A surface crowded with carboxylates is hard to grip: its charges are well solvated, and a binder must replace the water it displaces while finding the few places that allow nonpolar packing. The site on the bacterial cell shape determination protein CcmA poses this problem, with acidic loops lying beside lysines and small hydrophobic residues.

Target sequence: MAHTVIGAELTIEGEVSSEDAVVIRGMLRGKLTSKEAISVEQGGKVEADVEGASLTVCGVLTGNVKVEDRVDLKTGSKVVGNVKASRFTIADGAQFKGSVDMDVEG

Starting nanobody: QLQLVESGGGLVQAGGSLRLSCTASGSALRMGWFRQGPGKEREFVASIGRLLGRTYYVDSVKGRFTISRDNAKNTLYLQMNSLKSEDTAVYYCAANKGGTRRNYDHWGKGTRVTVSS

Backbone model:
Amino acid sequence: MAHTVIGAELTIEGEVSSEDAVVIRGMLRGKLTSKEAISVEQGGKVEADVEGASLTVCGVLTGNVKVEDRVDLKTGSKVVGNVKASRFTIADGAQFKGSVDMDVEG
Amino acid sequence: QLQLVESGGGLVQAGGSLRLSCTASGSALRMGWFRQGPGKEREFVASIGRLLGRTYYVDSVKGRFTISRDNAKNTLYLQMNSLKSEDTAVYYCAANKGGTRRNYDHWGKGTRVTVSS
């Protein structure tokens, strides 16, 4: 499975768009779009609107999130913003402030 | 187990149009069309997501084919316009429950499209 890594020592300001999964270990400001999964690893910081197939957050994210499938907030994560997804999971020890709009099947 | 049934294939002259349908027995997060021409490997044609409705197309069909879905009926459509002989193939409906663009776990049996000169 191919993926793009934004490394821990990088800061990117702008718009990032990928055909493949994206892993954020560093800092991204602006906009992030992937046709696949997006992962914000521990230490990663995203200040952006995010669109993708799914999102997992271990680090910090501020912005609006639109994903087709799942948003999964792991222990230690901090997320501020509005989320649209089919499923939303928040682990014990994760912090979230904002709204969640979920598409529930039945 | 999710079942997918295609219909709408047939014989059509170049420049013509066809509309394919695929009825699913349940809901899937991403549905798409693939095709396999004579002597060729199966290739991606188009896909569409359930929630956001985002579409993806292979370059060779952009502007000519339109994918759509009716979530209430669990039905996927492919409107094919300006057909060319190279569009001749068996068209397969595919679905995945996970929402990723690449992993399709459920497949129909296909519907044949033949484009004649």
């Amino acid at each position: 499975m191919a993926h793009t890594v934004i490394g821990a020592e990088l800061t990117i300001e702008g718009e990032v768009s990928s055909e493949d999964a994206v892993v954020i270990r560093g800092m991204l400001r602006g906009k992030l779009t992937s046709k696949e999964a997006i992962s914000v690893e521990q230490g990663g910081k995203v200040e952006a609107d995010v669109e993708g197939a799914s999102l997992t957050v271990c680090g910090v994210l501020t912005g609006n999130v639109k994903v087709e499938d799942r948003v999964d907030l792991k222990t230690g994560s901090k997320v501020v913003g509005n989320v649209k997804a089919s499923r939303f999971t928040i682990a014990d020890g994760a912090q979230f402030k904002g709204s969640v709009d979920m598409d529930v099947e039945g | 187990q999710l079942q997918l049934v295609e219909s709408g294939g047939g014989l059509v002259q170049a420049g013509g149009s066809l509309r394919l349908s695929c009825t699913a027995s349940g809901s899937a997060l991403r549905m798409g069309w693939f095709r396999q021409g004579p002597g060729k490997e199966r290739e991606f044609v188009a896909s569409i997501g359930r929630l956001l409705g985002r579409t993806y197309y292979v370059d060779s069909v952009k502007g000519r084919f339109t994918i759509s879905r009716d979530n209430a009926k669990n039905t996927l459509y492919l409107q094919m316009n300006s057909l060319k002989s190279e569009d001749t193939a068996v068209y397969y409906c595919a679905a995945n429950k996970g929402g990723t663009r690449r992993n399709y776990d459920h497949w129909g049996k296909g519907t044949r499209v033949t484009v004649s000169s």

Numbering runs sequentially along each chain and follows no antibody scheme. All structures and binding changes here are computed, not measured.

At the start, the nanobody's Arg50, Leu51 and Leu52 gather around target Glu68, while its Arg101 and Arg102 reach target Glu19, Asp20, Lys35 and Glu36. Every change is made in the binder, and each mutant is compared with its parent, the best design up to that point.

## Mutant 1: positions 29 and 98

Changing leucine 29 to threonine and glycine 98 to arginine greatly increases predicted affinity, and both are kept. Leu29 lies against target Asp69, whereas Thr29 meets Glu68 as well. Arg98 only grazes target Ala53 and Asp69, though its charge may suit the acidic surroundings. Elsewhere, binder Arg30 gains a salt bridge to target Glu68, and binder Thr100 settles against target Glu36. Neither change can be credited alone.

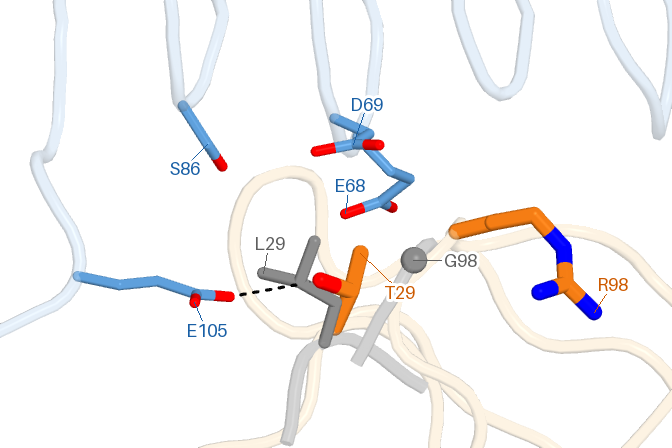
Leucine 29 to threonine and glycine 98 to arginine, with old side chains gray, new ones orange, and target Glu68, Asp69, Ser86 and Glu105 blue. In every panel, a dashed line is a polar contact in that particular model; the text follows the consensus of the predictions, so the two can differ.

## Mutant 2: positions 98 and 102

Arginine 98 to lysine with arginine 102 to tryptophan is predicted to be very harmful, so the parent stays. Its Arg102 forms salt bridges with target Asp20 and Glu36, which a neutral indole cannot do. That is a plausible cause, but the mutant cannot be placed reliably on the target, leaving its contacts unknown.

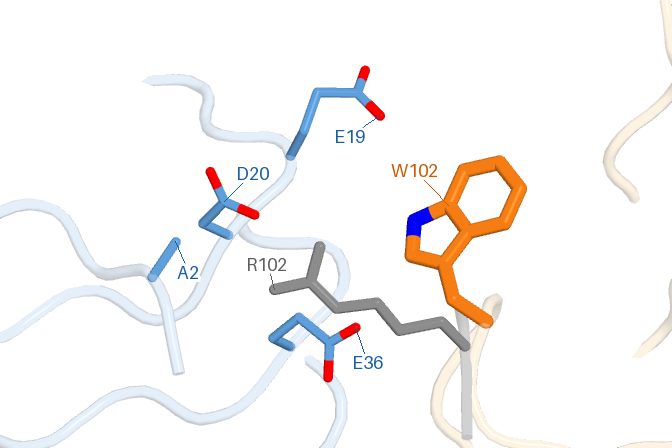
Arginine 102 to tryptophan, with target Ala2, Glu19, Asp20 and Glu36.

## Mutant 3: positions 50 and 101

With arginine 50 changed to tyrosine and arginine 101 to lysine, predicted affinity decreases sharply, and neither is kept. In the parent, Arg50 bonds to target Ser86 and Asp103, and Arg101 pairs with target Asp20 and Glu36. Removing both guanidinium groups may undo polar networks on either side of the interface, although the modelled complex is too uncertain to confirm this.

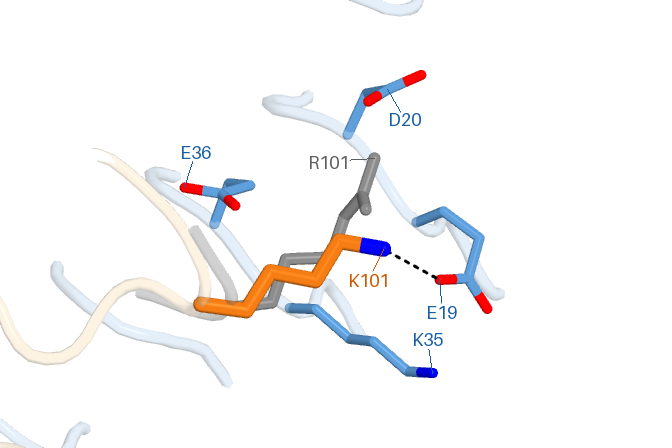
Arginine 101 to lysine, with target Glu19, Asp20, Lys35 and Glu36.

## Mutant 4: positions 56 and 101

Tyrosine 56 to proline plus arginine 101 to leucine brings a large decrease in predicted affinity, and the parent stands. Tyr56 rests on target Lys35, while Pro56 has no lasting contact. Leu101 preserves the packing and backbone hydrogen bond with that lysine but gives up the contacts with target Glu19, Asp20 and Glu36. Proline may also distort its strand, and binder Arg50 loses its backbone bond to target Glu68.

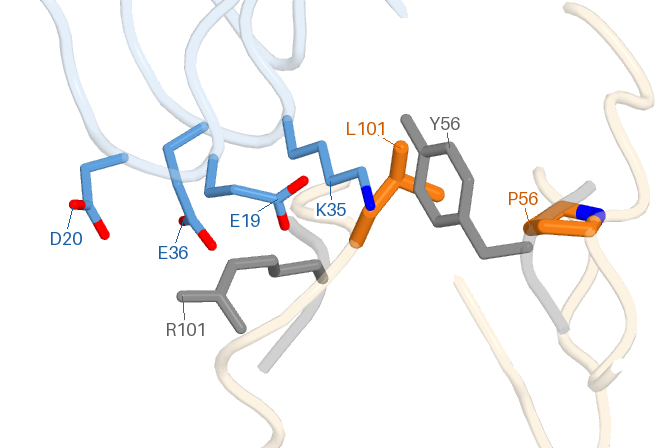
Arginine 101 to leucine and tyrosine 56 to proline, with target Glu19, Asp20, Lys35 and Glu36.

## Mutant 5: positions 52 and 97

Leucine 52 to isoleucine with lysine 97 to asparagine is predicted to be helpful, making this the new parent. Ile52 lets go of target Glu51 but still nestles against Lys66, Val67, Glu68 and Lys84. The backbones of binder Gly53 and Arg54 now also hydrogen-bond to target Glu68, suggesting a better-shaped loop around that carboxylate. Residue 97 only brushes target Asp69 before and after, but its contribution cannot be separated.

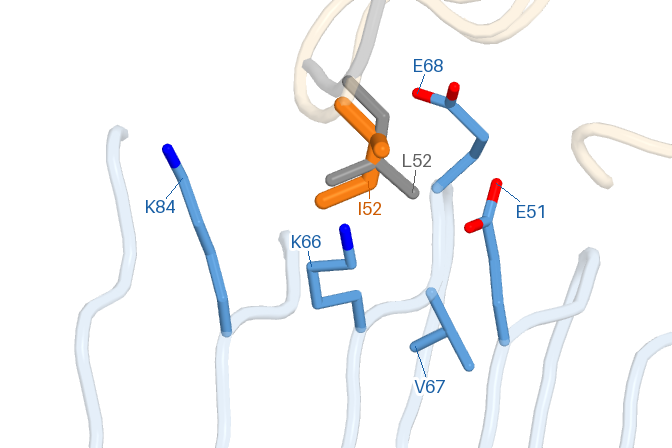
Leucine 52 to isoleucine, with target Glu51, Lys66, Val67, Glu68 and Lys84.

## Mutant 6: positions 98 and 102

Changing arginine 98 to threonine and arginine 102 to lysine decreases predicted affinity, so both arginines stay. Residue 98 remains at the margin of the contact, now without a charge. Lys102 holds the salt bridge to target Asp20 and the backbone bond to Glu36, but lies against Glu36 without pairing with its charge. Arginine's broader head may be better at spanning neighbouring carboxylates.

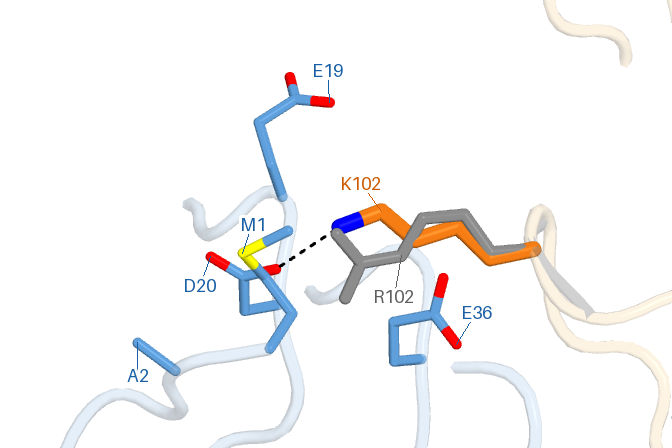
Arginine 102 to lysine, with target Met1, Ala2, Glu19, Asp20 and Glu36.

## Mutant 7: positions 54 and 102

Arginine 54 to tyrosine and arginine 102 to isoleucine are together predicted to be very harmful and are dropped. Tyr54 trades a salt bridge with target Glu51 for a hydrogen bond and adds packing on Lys35, Gly52, Ala53 and Glu68. Ile102 loses hold of target Asp20 and Glu36. The whole binder shifts, its Arg30 moving from target Glu68 to Asp69. The added packing apparently cannot repay the lost charge pairs.

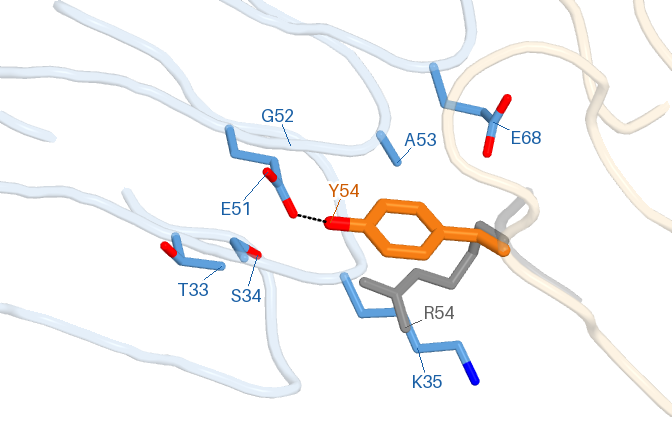
Arginine 54 to tyrosine, with the old binder laid onto the new pose, near target Lys35, Glu51, Gly52, Ala53 and Glu68.

## Mutant 8: position 101

Arginine 101 to tryptophan increases predicted affinity and is carried forward. The salt bridge to target Glu19 gives way to a hydrogen bond with that residue's backbone. Trp101 spreads over target Glu19, Lys35 and Glu36, retains the backbone pairing with Lys35 and adds a backbone bond to Glu36. Charged side chains have nonpolar stems, and covering them with a broad ring seems worth more here than an ion pair.

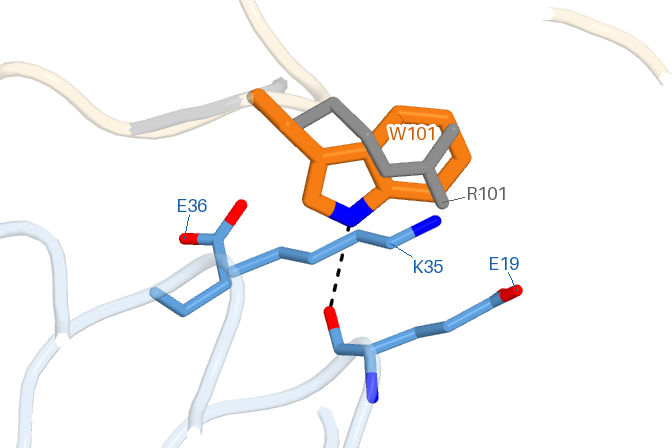
Arginine 101 to tryptophan, with target Glu19, Lys35 and Glu36.

## Mutant 9: positions 30 and 49

After changing arginine 30 to lysine and glycine 49 to leucine, predicted affinity decreases steeply, and the parent is retained. Both positions adjoin target Glu68: Arg30 forms a salt bridge with it and Gly49 just reaches it. Leucine might crowd the glutamate, or lysine might pair less well, but no dependable structure emerges to distinguish these causes.

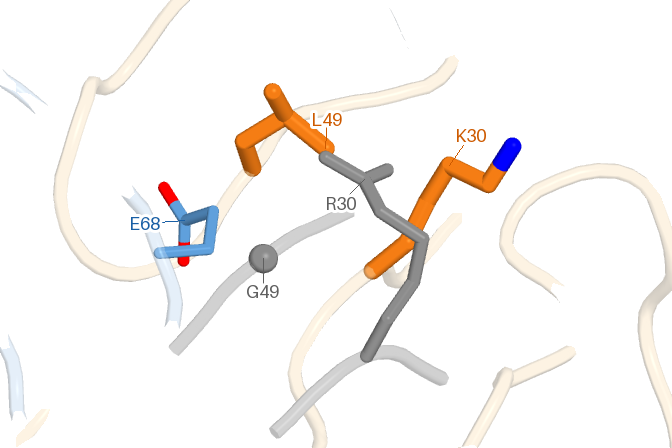
Glycine 49 to leucine and arginine 30 to lysine, with target Glu68.

## Mutant 10: positions 51 and 101

Leucine 51 to methionine with tryptophan 101 to tyrosine is predicted to be harmless but no better, so the parent stays. Met51 keeps leucine's contacts with target Lys84, Ala85 and Asp103 and extends to Glu68, Ser86, Asp101 and Met102. Tyr101 still lies on target Lys35, but loses Glu19 and the packing on Glu36. A gain at one position may offset a loss at the other.

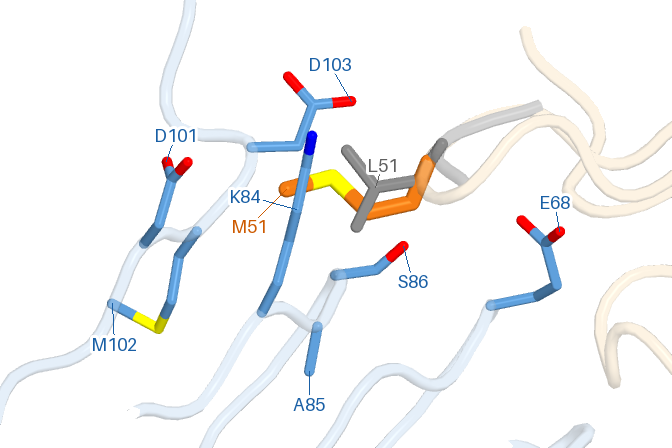
Leucine 51 to methionine, with target Glu68, Lys84, Ala85, Ser86, Asp101, Met102 and Asp103.

## Mutant 11: positions 50 and 102

Arginine 50 to tyrosine plus arginine 102 to glutamine decreases predicted affinity and is not kept. Tyr50 maintains the backbone bond to target Glu68 but forfeits the hydrogen bond to Ser86 and the salt bridge to Asp103. Gln102 loses target Asp20 and hardly reaches Glu36. Each change removes a charge pair, so either could be responsible.

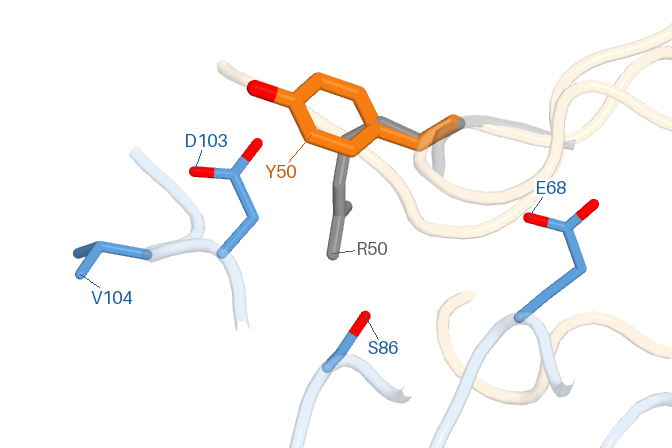
Arginine 50 to tyrosine, with target Glu68, Ser86, Asp103 and Val104.

## Mutant 12: position 49

Glycine 49 to serine is predicted to be harmful, and glycine stays. Serine turns a glancing contact with target Glu68 into packing and a hydrogen bond, but binder Arg50 and Leu51 lose their backbone bonds to the same glutamate. Even a small side chain appears to disturb an arrangement worth more than the bond it adds.

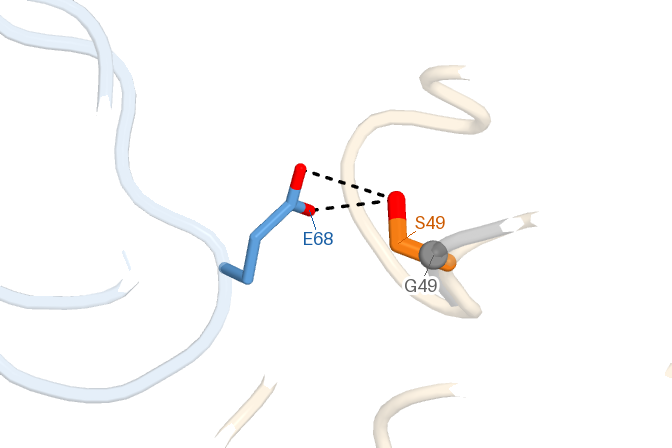
Glycine 49 to serine, with target Glu68.

## Mutant 13: positions 101 and 102

Changing tryptophan 101 to arginine and arginine 102 to asparagine greatly decreases predicted affinity, leaving the parent in place. Arg101 regains its salt bridge with target Glu19, but covers less surface and puts a positive charge near Lys35. Asn102 hydrogen-bonds to target Glu36 and loses Asp20. Mutant 8 already favors tryptophan at 101, and the missing charge at 102 probably adds to the cost.

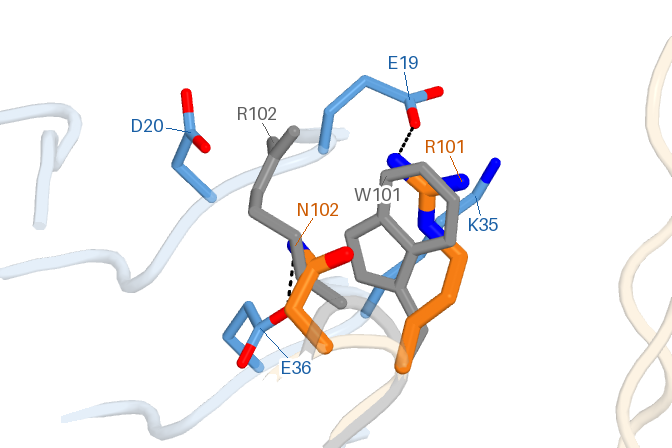
Tryptophan 101 to arginine and arginine 102 to asparagine, with target Glu19, Asp20, Lys35 and Glu36.

## Mutant 14: position 99

Glycine 99 to glutamate is predicted to be very harmful and is discarded. Gly99 skims target Lys35, Ala53 and Glu68, whereas Glu99 presses against Ala53, Glu68 and Asp69. Binder Arg30 also loses its salt bridge to target Glu68. Repulsion between carboxylates is a likely cause, though bulk alone may matter too.

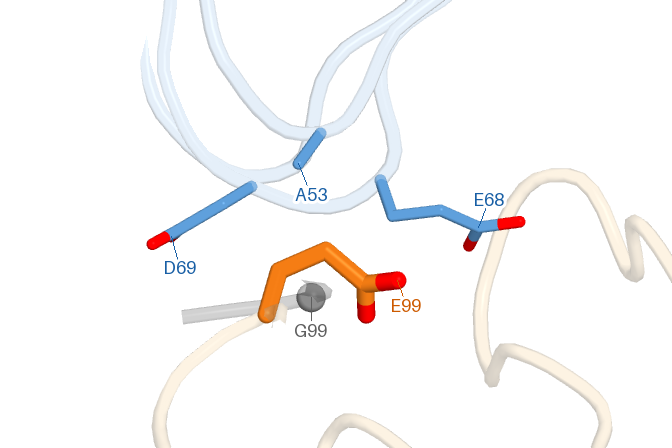
Glycine 99 to glutamate, with target Ala53, Glu68 and Asp69.

## Mutant 15: positions 49 and 99

With glycine 49 changed to lysine and glycine 99 to tyrosine, predicted affinity decreases markedly, and both glycines remain. The mutant has no trustworthy modelled position on the target. Since both glycines sit close to target Glu68 in the parent, crowding is a reasonable inference, despite lysine's complementary charge.

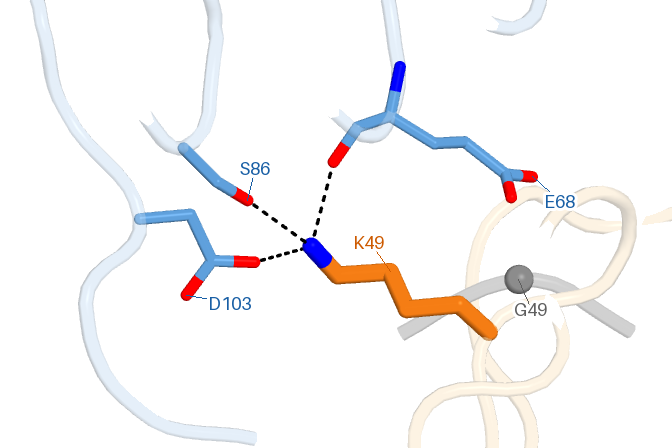
Glycine 49 to lysine, with target Glu68, Ser86 and Asp103.

## Mutant 16: position 53

Glycine 53 to alanine leaves predicted affinity essentially unchanged and is not adopted. Either residue hydrogen-bonds to target Glu68 through its backbone. This position seems to have room for a methyl group, which finds no new contact.

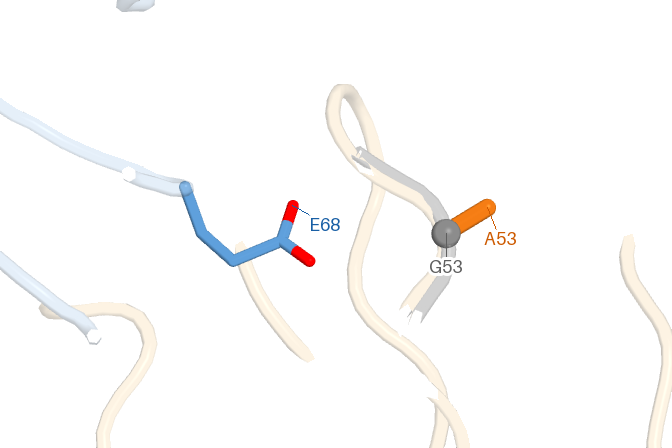
Glycine 53 to alanine, with target Glu68.

## Mutant 17: positions 100 and 101

Threonine 100 to serine with tryptophan 101 to tyrosine decreases predicted affinity, so the parent stands. Ser100 exchanges packing on target Glu36 and Ala53 for a hydrogen bond to Glu36. Tyr101 again loses target Glu19 and the packing on Glu36. Thinner nonpolar cover may explain the decrease, which occurs even though binder Arg102 gains a salt bridge to target Glu19.

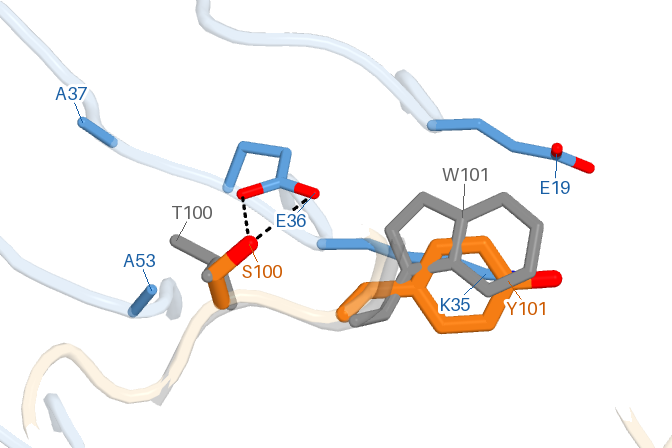
Tryptophan 101 to tyrosine and threonine 100 to serine, with target Glu19, Lys35, Glu36, Ala37 and Ala53.

## Mutant 18: positions 98 and 99

Arginine 98 to serine and glycine 99 to asparagine are jointly predicted to be very harmful, and neither is kept. Ser98 loses a faint contact with target Ala53. Asn99 pushes against target Ala53 and Glu68, while binder Thr29 comes away from target Glu68 and Asp69. Asparagine is neutral, so this points to limited space at 99, although losing the charge at 98 may contribute.

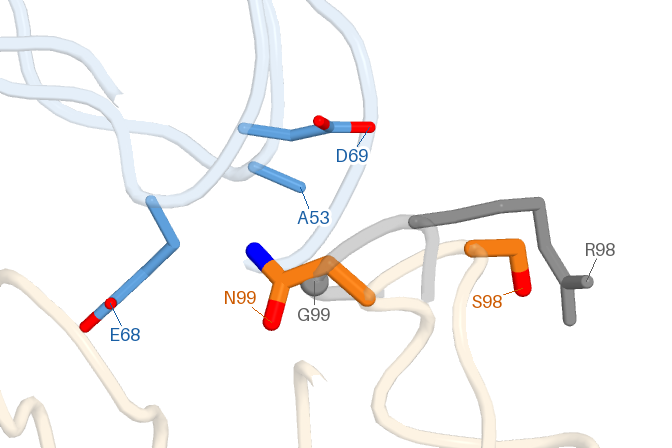
Glycine 99 to asparagine and arginine 98 to serine, with target Ala53, Glu68 and Asp69.

## What CcmA wants from a binder

The best design is mutant 8, whose predicted affinity is far above that of the start and whose interface is modelled with confidence. It carries leucine 29 to threonine, leucine 52 to isoleucine, lysine 97 to asparagine, glycine 98 to arginine and arginine 101 to tryptophan.

Final nanobody: QLQLVESGGGLVQAGGSLRLSCTASGSATRMGWFRQGPGKEREFVASIGRLIGRTYYVDSVKGRFTISRDNAKNTLYLQMNSLKSEDTAVYYCAANNRGTWRNYDHWGKGTRVTVSS

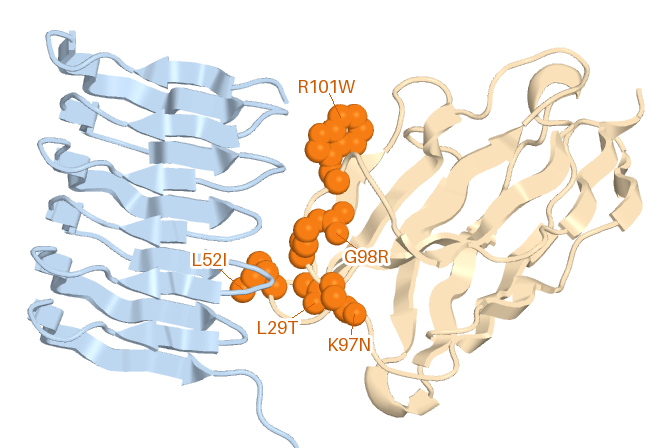
The final complex, with the target pale blue, the binder pale orange and side chains that differ from the start as orange spheres.

The predictions favor a binder built around target Glu68, held by the backbone of binder residues 50 to 54 and a salt bridge from Arg30, with Thr29 alongside. Aliphatic side chains suit binder positions 51 and 52, which cover target Lys66, Val67, Lys84 and Ala85. Arginine is favored at binder positions 50, 54 and 102, facing target Asp103, Glu51 and Asp20 respectively, although that evidence comes from paired changes. Around target Glu19, Lys35 and Glu36, the preference is for packing by tryptophan at binder position 101, supported by the binder's Thr100 and Tyr56.

The predictions argue against removing those arginines, bringing negative charge near target Glu68 and Asp69, or adding side chains at binder Gly49 and Gly99, where new contacts come at the expense of the existing hold on target Glu68.